The binder in this run covered a patch of an LLM class flavin-dependent oxidoreductase from Eubacteriales, made up of a short loop and the helices around it. That surface mixed small and hydrophobic side chains with polar and charged ones.

The target sequence, which may be one domain of the protein: MKRANARNYGHEVKGYIIANGITLTCMAAQLAEKYGWSRCMQNLSGKLRRGTFSYTEAVEIADILGYDIVWKKRKC

The starting design, a helical minibinder of 86 residues: SLEELAQEAAKTMDAIVQGDDSDAKNKRLDNLVREVVKAKGADAIVRLFEKAAKSQGISEEKVKNYTKNIRVLAKVIAKEIAAENQ

Here is the predicted structure of the unmutated complex.
């Protein structure tokens, strides 16, 4: 069974960006300034579409949006 | 005119945030901001954008958020333009 129907975390991250009223062009500018990412919006867009960003990159995006990423231990 | 460019930038940004978020619209937003920064600098697009967004009935909360983000983008673009001229 393919994972094509599984959650796409890139779409979730993009959803957080848009929900906070930030465009990808503006997000790319802020990531470039603070974390040295490419200024190219299409690189960011591609990573989000494919879900190919690292955990570090997710943390950096979250930081700009004002989020902490939290690991909650499940209860049995 | 620069006012017309700012009107289009506000419309484009609001459309993106409301879900019409394509690479093409993001490129257009970048180009619109760049044209105003080239003509009158980063402070000009910030002032003109805020006025344009208010005139379009965009909520005060959204206008503040959008303008904050346009300010960062405009500063980055101004640095790029300065670097190109060296």
């Amino acid at each position: 069974m393919k994972r094509a129907n599984a959650r796409n975390y890139g779409h979730e991250v993009k959803g957080y960006i848009i929900a906070n009223g930030i465009t990808l062009t503006c997000m790319a500018a802020q990531l470039a300034e603070k974390y040295g990412w490419s200024r190219c919006m299409q690189n960011l867009s591609g990573k989000l579409r494919r879900g190919t960003f690292s955990y570090t990159e997710a943390v950096e995006i979250a930081d700009i949006l004002g989020y902490d990423i939290v690991w909650k231990k499940r209860k049995c | 005119s620069l006012e017309e460019l700012a009107q289009e930038a506000a419309k484009t940004m609001d459309a993106i945030v409301q879900g019409d978020d394509s690479d093409a619209k993001n490129k257009r937003l970048d180009n619109l901001v760049r044209e105003v920064v080239k003509a009158k600098g980063a402070d000009a697009i910030v002032r003109l954008f805020e006025k344009a967004a208010k005139s379009q009935g965009i909520s005060e909360e959204k206008v503040k958020n959008y303008t904050k983000n346009i300010r960062v983008l405009a500063k980055v673009i101004a640095k790029e333009i300065a670097a190109e001229n060296q």

Every verdict on binding here came from scoring the interface of a predicted structure, so structures and outcomes alike were computed rather than measured. Each step made one mutation in the binder and compared it with the best design so far.

## Step 1: Ile45 to Leu

Ile45, in the binder's third helix, had no steady contact with the target. When it became Leu, the predicted complex was tighter, and the mutation was carried forward. Leu made no lasting contact either, so the interface did not explain the gain. Leucine generally suits helices better than isoleucine and may have helped the binder's own fold.

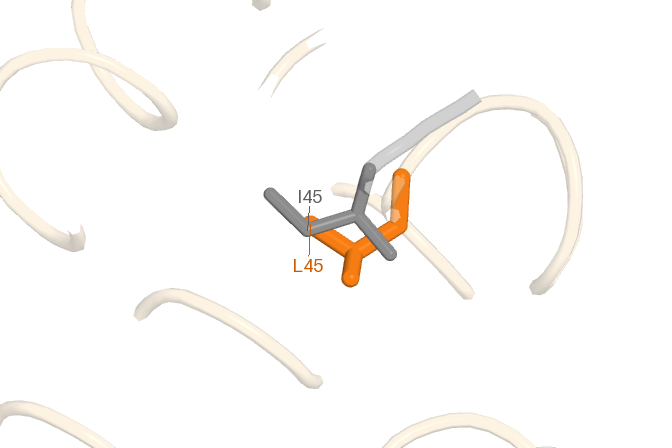
Ile45 to Leu, with no target residue near enough to draw; close-ups show the old side chain in gray, the new one in orange and target residues in blue. Only one of the repeated predictions is pictured each time, with dashes for its possible hydrogen bonds; the description keeps to bonds found in a majority of the models.

## Step 2: Asn26 to Leu

Asn26, in the second helix, hydrogen-bonded to the backbone of the target's Leu24 and Thr25 and lay against both residues and Met41. For the Leu variant, predicted binding was far worse. Leu still touched Leu24 and Met41, and its own backbone still bonded to Thr25, but the side-chain hydrogen bonds were gone. A hydrocarbon of similar size probably left the target's backbone without a polar partner.

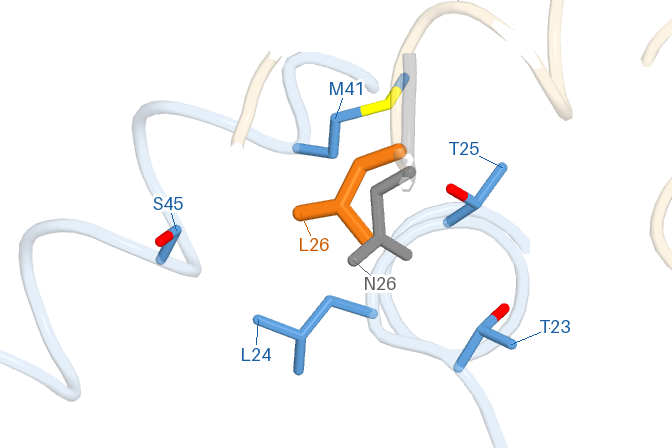
Asn26 to Leu, with the target's Thr23, Leu24, Thr25, Met41 and Ser45.

## Step 3: Asn69 to Ile

In the fourth helix, Asn69 rested on the target's Ile22 and Cys26 and hydrogen-bonded to Gln30. For predicted binding, Ile was strongly detrimental. It kept the packing but could not bond to Gln30, and the binder's Asn65 also lost its bond to the backbone of the target's Gly21. The amide seemed to support a small polar network.

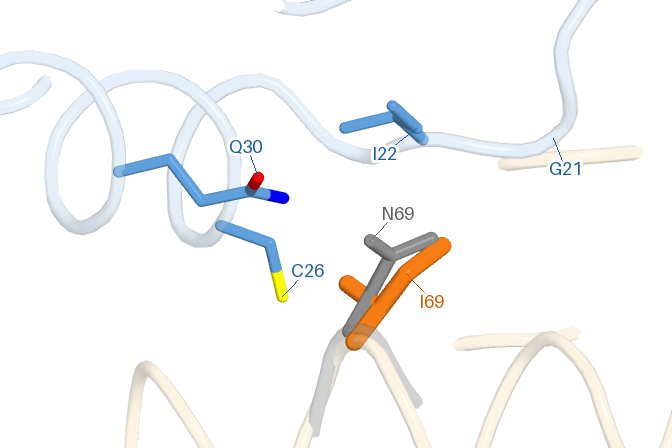
Asn69 to Ile, beside the target's Gly21, Ile22, Cys26 and Gln30.

## Step 4: Leu29 to Met

Leu29, in the second helix, leaned on the target's Thr23 and Thr25. With Met there, the binder was predicted to underperform the best design so far. Met reached the same threonines, but the binder's Asn26 slipped off the target's Leu24. The longer, more flexible side chain may have disturbed the fit nearby.

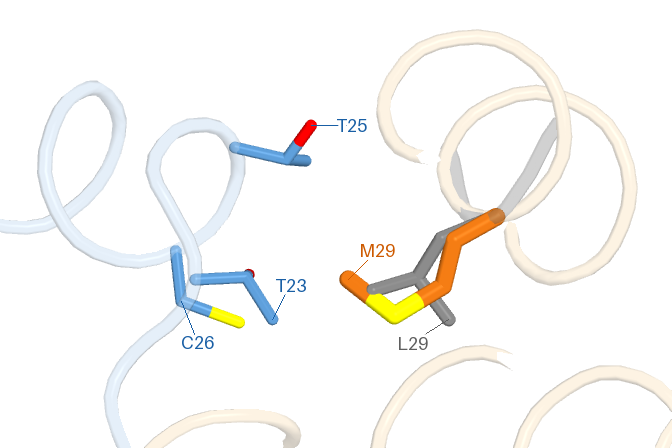
Leu29 to Met, near the target's Thr23, Thr25 and Cys26.

## Step 5: Lys79 to Met

Lys79, late in the fourth helix, formed a salt bridge with the target's Glu33. When Met was introduced, predicted binding held steady, and the mutation was not kept. Met found no stable partner, and the binder's Val76 lost touch with Glu33. However, the binder's Lys75, a helical turn away, took over the salt bridge, which probably compensated.

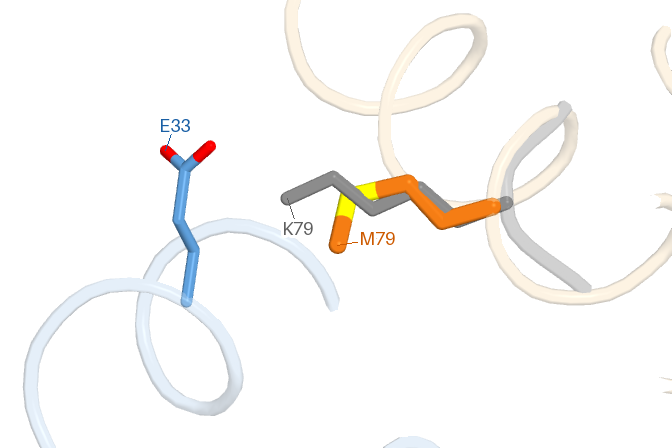
Lys79 to Met, with the target's Glu33.

## Step 6: Asn65 to Tyr

Asn65, in the fourth helix, hydrogen-bonded to the backbone of the target's Asn20 and Gly21. With Tyr in its place, the modelled complex was much weaker. The ring simply lay against Gly21, and the hydrogen bonds disappeared. Glycine leaves its backbone accessible, and a short amide was probably better placed to use it.

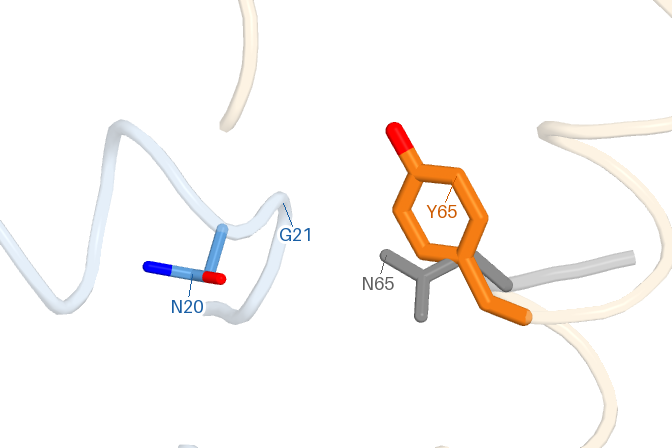
Asn65 to Tyr, next to the target's Asn20 and Gly21.

## Step 7: Lys27 to Val

Lys27, in the second helix, only grazed the target's Met41 and Gln42. The Val variant was predicted to bind better and became the best design so far, now carrying Leu45 and Val27. Val merely brushed those residues and the target's Thr25, while the binder's Val76 lost contact with the target's Ala29. These contacts offered no clear explanation, though shedding a flexible, charged side chain with no salt bridge to the target may have helped.

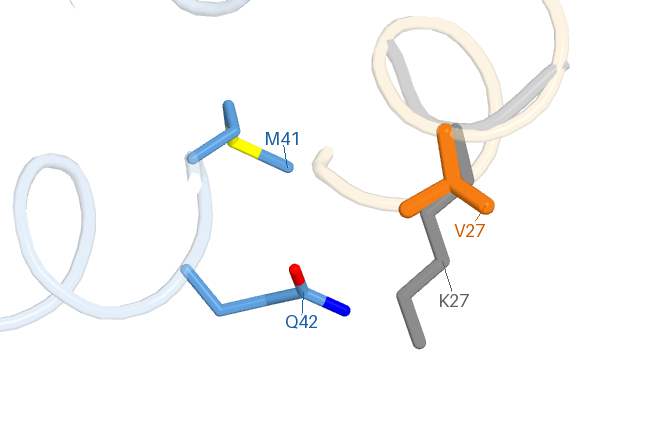
Lys27 to Val, with the target's Met41 and Gln42.

## Step 8: Leu73 to Asp

Leu73, in the fourth helix, nestled against the target's Thr25, Cys26 and Ala29. In the prediction, Asp was highly detrimental to binding. Of those partners it kept only Ala29. It gained a salt bridge to the target's Arg39, while the binder's Glu80 stopped packing against that arginine. The new charge pair apparently could not repay the loss of hydrophobic contact.

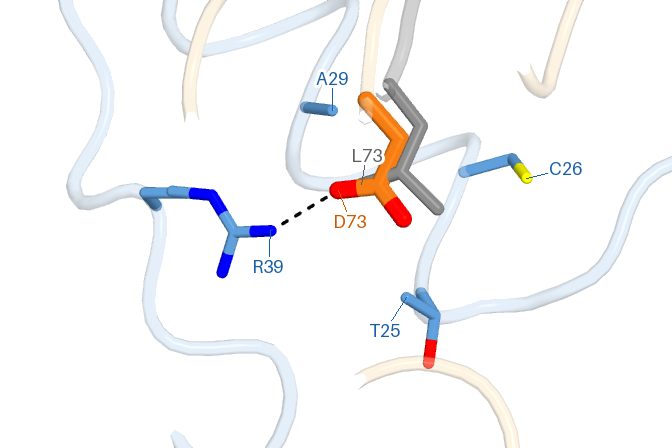
Leu73 to Asp, among the target's Thr25, Cys26, Ala29 and Arg39.

## Step 9: Asp21 to Glu

Asp21, in the loop between the binder's first two helices, made a salt bridge with the target's Lys14. The Glu version was predicted to perform like the best design so far and was set aside. Glu preserved the bridge and added some packing against the lysine, suggesting that either acid could reach this partner.

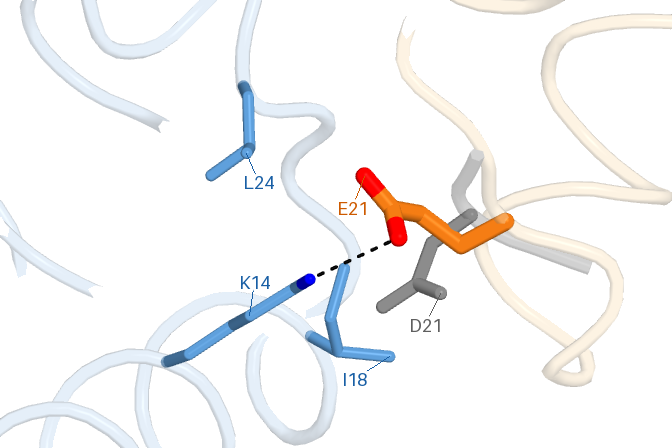
Asp21 to Glu, near the target's Lys14, Ile18 and Leu24.

## Step 10: Leu73 to Glu

Leu73, still seated on the target's Thr25, Cys26 and Ala29, was next changed to Glu. Predicted binding declined sharply. The binder could not be placed reliably on the target, so there were no new contacts to interpret. As with Asp, a charge was probably costly on this largely nonpolar spot.

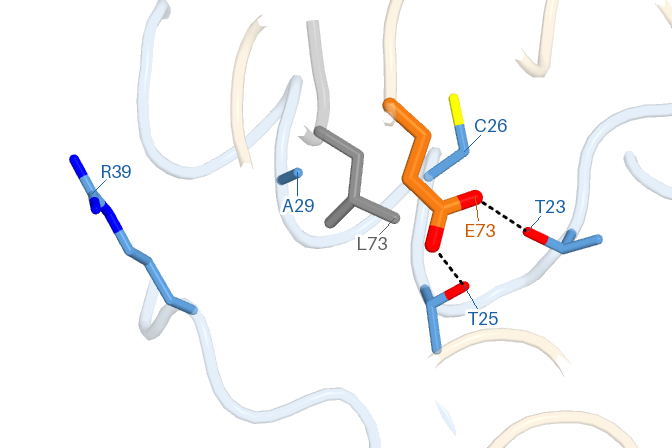
Leu73 to Glu, with the target's Thr23, Thr25, Cys26, Ala29 and Arg39.

## Step 11: Leu73 to Tyr

The same leucine, facing the target's Thr25, Cys26 and Ala29, was replaced with Tyr. The complex was predicted to be far weaker. Again no trustworthy binding arrangement emerged. Tyr is uncharged but bulky, so the three replacements together suggested that this site selected for size and shape as well as hydrophobicity.

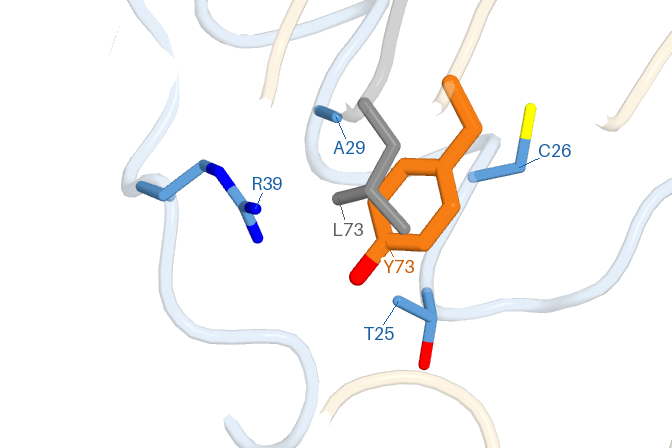
Leu73 to Tyr, with the target's Thr25, Cys26, Ala29 and Arg39.

## Step 12: Asp23 to Gln

Asp23, early in the second helix, touched the target's Met41 and hydrogen-bonded to Ser45. For the Gln variant, modelled binding was much worse. Gln stayed against Met41 but lost Ser45, and the binder's Asn26 gave up a hydrogen bond to the target's Thr25. The binder's Val76 regained the target's Ala29, to little apparent effect. A short carboxylate likely suited the serine hydroxyl better than a longer, neutral amide.

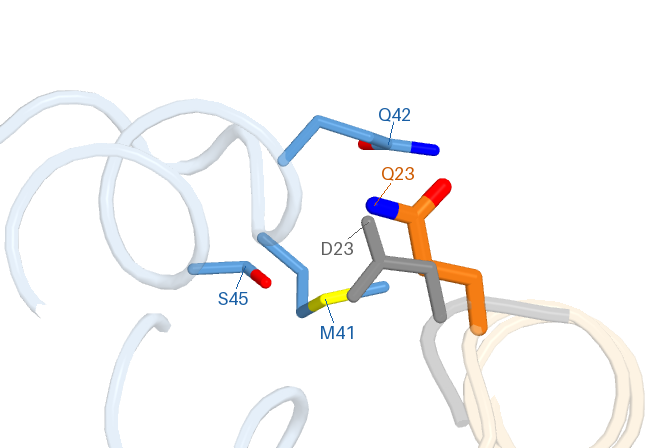
Asp23 to Gln, beside the target's Met41, Gln42 and Ser45.

## Step 13: Asn26 to Trp

Asn26 was hydrogen-bonded to the target's Leu24 and Thr25 and tucked against Met41. For expected binding, Trp was severely detrimental. The prediction gave no dependable placement for the binder. Like Leu, Trp could not reproduce the amide's bonding pattern, and its large ring probably crowded the site as well.

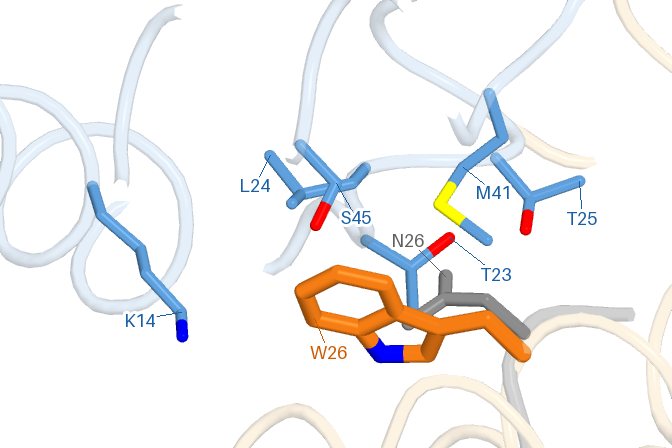
Asn26 to Trp, with the target's Lys14, Thr23, Leu24, Thr25, Met41 and Ser45.

## Step 14: Asn69 to Ile

This mutation came up again, now in the design carrying Val27, where Asn69 still touched the target's Ile22 and Cys26 and bonded to Gln30. The variant was predicted to fall far short of the best design so far. As before, the packing survived, but the bond to Gln30 vanished, along with that between the binder's Asn65 and the target's Gly21. The repeat strengthened the case for a polar network here.

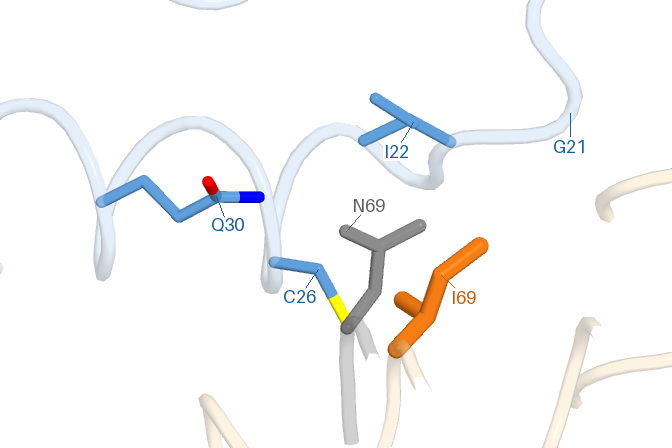
Asn69 to Ile, shown with the target's Gly21, Ile22, Cys26 and Gln30.

## Step 15: Val72 to Phe

Val72, in the fourth helix, sat against the target's Gln30. When Phe went in, predicted binding stayed about level, and Val was retained. The ring spread across the target's Ala29, Gln30 and Glu33, but the binder's Leu73 lost its contact with Ala29. The gain and the loss may have cancelled.

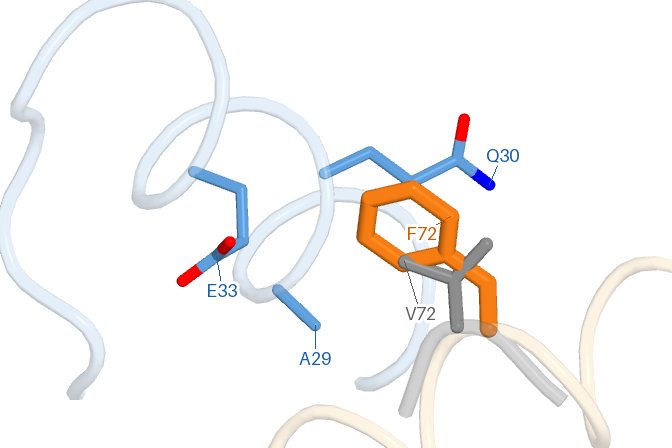
Val72 to Phe, against the target's Ala29, Gln30 and Glu33.

## Step 16: Glu80 to Tyr

Glu80, near the end of the fourth helix, lay along the target's Arg39 and formed a salt bridge with it. With Tyr, the computed complex was much weaker. The ring still touched Arg39, but the bridge was gone. Several contacts shifted elsewhere, with the target's Thr25 losing its hydrogen bonds to the binder's Asn26 and gaining one to Asp30. Losing the charge pair was the likeliest cause, perhaps compounded by this rearrangement.

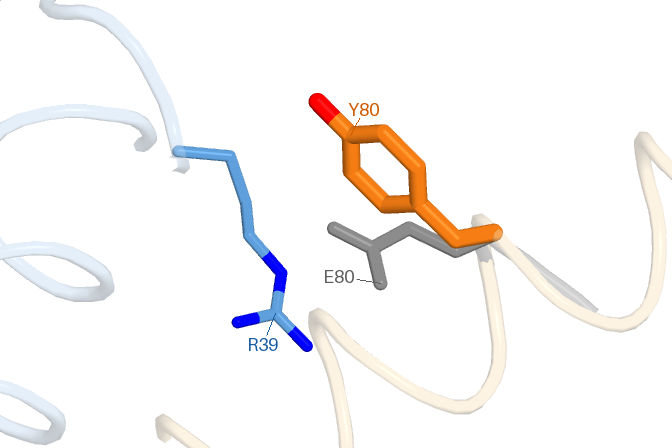
Glu80 to Tyr, with the target's Arg39.

## Step 17: Ile70 to Thr

Ile70, in the fourth helix, made only glancing contact with the target's Cys26. The Thr variant was predicted to bind about as well and was not adopted. Thr had no persistent contact, and the binder's Met13 came away from the target's Thr23. Neither contact seemed to contribute much.

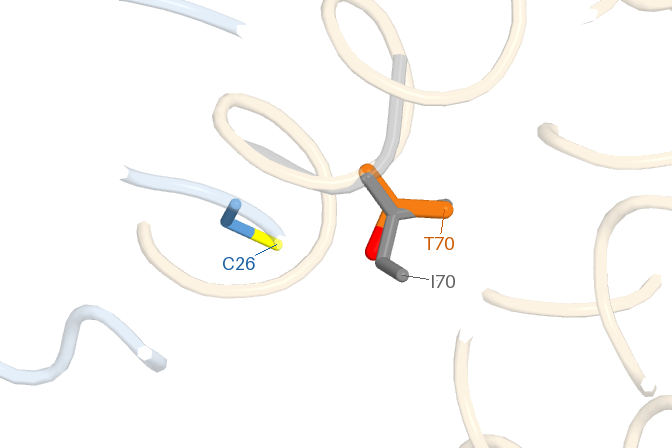
Ile70 to Thr, near the target's Cys26.

## Step 18: Met13 to Gln

Met13, in the first helix, rested on the target's Thr23. For predicted binding, Gln was essentially neutral, so Met stayed. Gln held the same contact, and the binder's Leu29 picked up one with the target's Thr25. A polar side chain of similar length appeared able to do the job.

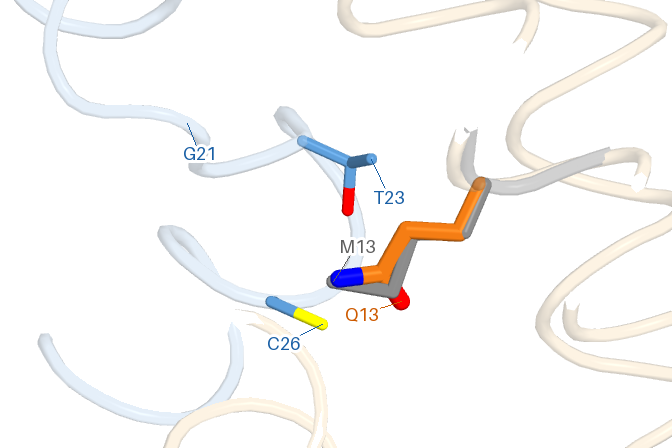
Met13 to Gln, with the target's Gly21, Thr23 and Cys26.

## Step 19: Asn69 to Thr

Asn69, with its contacts to the target's Ile22 and Cys26 and its bond to Gln30, was changed to Thr. The binder was predicted to underperform the best design so far by a wide margin. Thr touched only Ile22. Among other shifts, the target's Thr25 lost its bonds to the binder's Asn26 and its contact with Leu73, pairing with Asp30 and Leu29 instead. Neither Ile nor Thr bonded to Gln30, which suggested that the site needed the reach and geometry of an amide, beyond polarity alone.

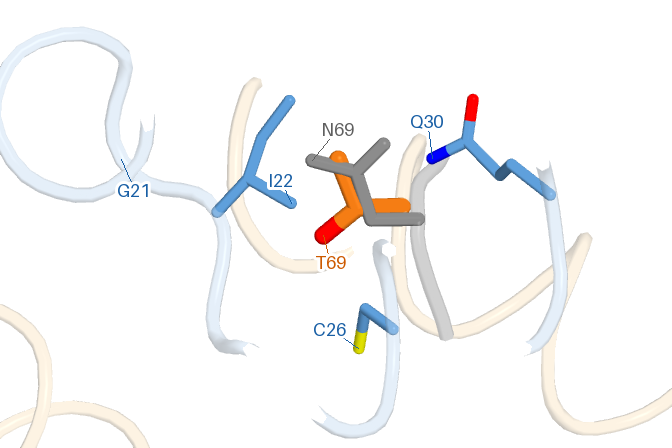
Asn69 to Thr, beside the target's Gly21, Ile22, Cys26 and Gln30.

## What this target wants

The overall best was the design from step 7, carrying Ile45 to Leu and Lys27 to Val. It was predicted to bind far better than the start, with a confidently modelled interface.

The final sequence: SLEELAQEAAKTMDAIVQGDDSDAKNVRLDNLVREVVKAKGADALVRLFEKAAKSQGISEEKVKNYTKNIRVLAKVIAKEIAAENQ

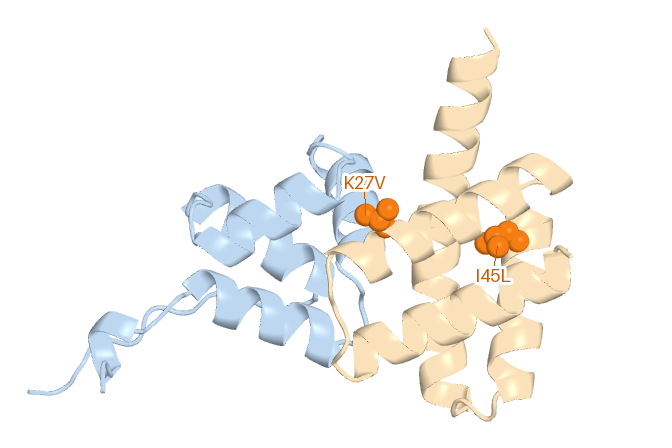
The final complex, with the target in pale blue, the binder in pale orange and the side chains that differ from the start as orange spheres.

Both gains came at positions with little or no target contact, and their causes remained uncertain. The clearer lessons came from the binder's second and fourth helices. There the predictions favored short polar side chains: Asn26 for the backbone of the target's Leu24 and Thr25, Asn65 for the backbone of its Asn20 and Gly21, Asn69 for its Gln30, and Asp23 for its Ser45. They also favored Leu73 on the target's Thr25, Cys26 and Ala29, Leu over Met at binder position 29, and the acidic Glu80 opposite the target's Arg39.

Binder positions 13, 21, 70, 72 and 79 each tolerated the one substitution tried, although salt bridges to the target's Lys14 and Glu33 survived the changes at 21 and 79. The predictions argued against trading the hydrogen-bonding asparagines for hydrophobic or aromatic residues, putting an acid or a large ring at position 73, and removing the negative charge at position 23 or 80.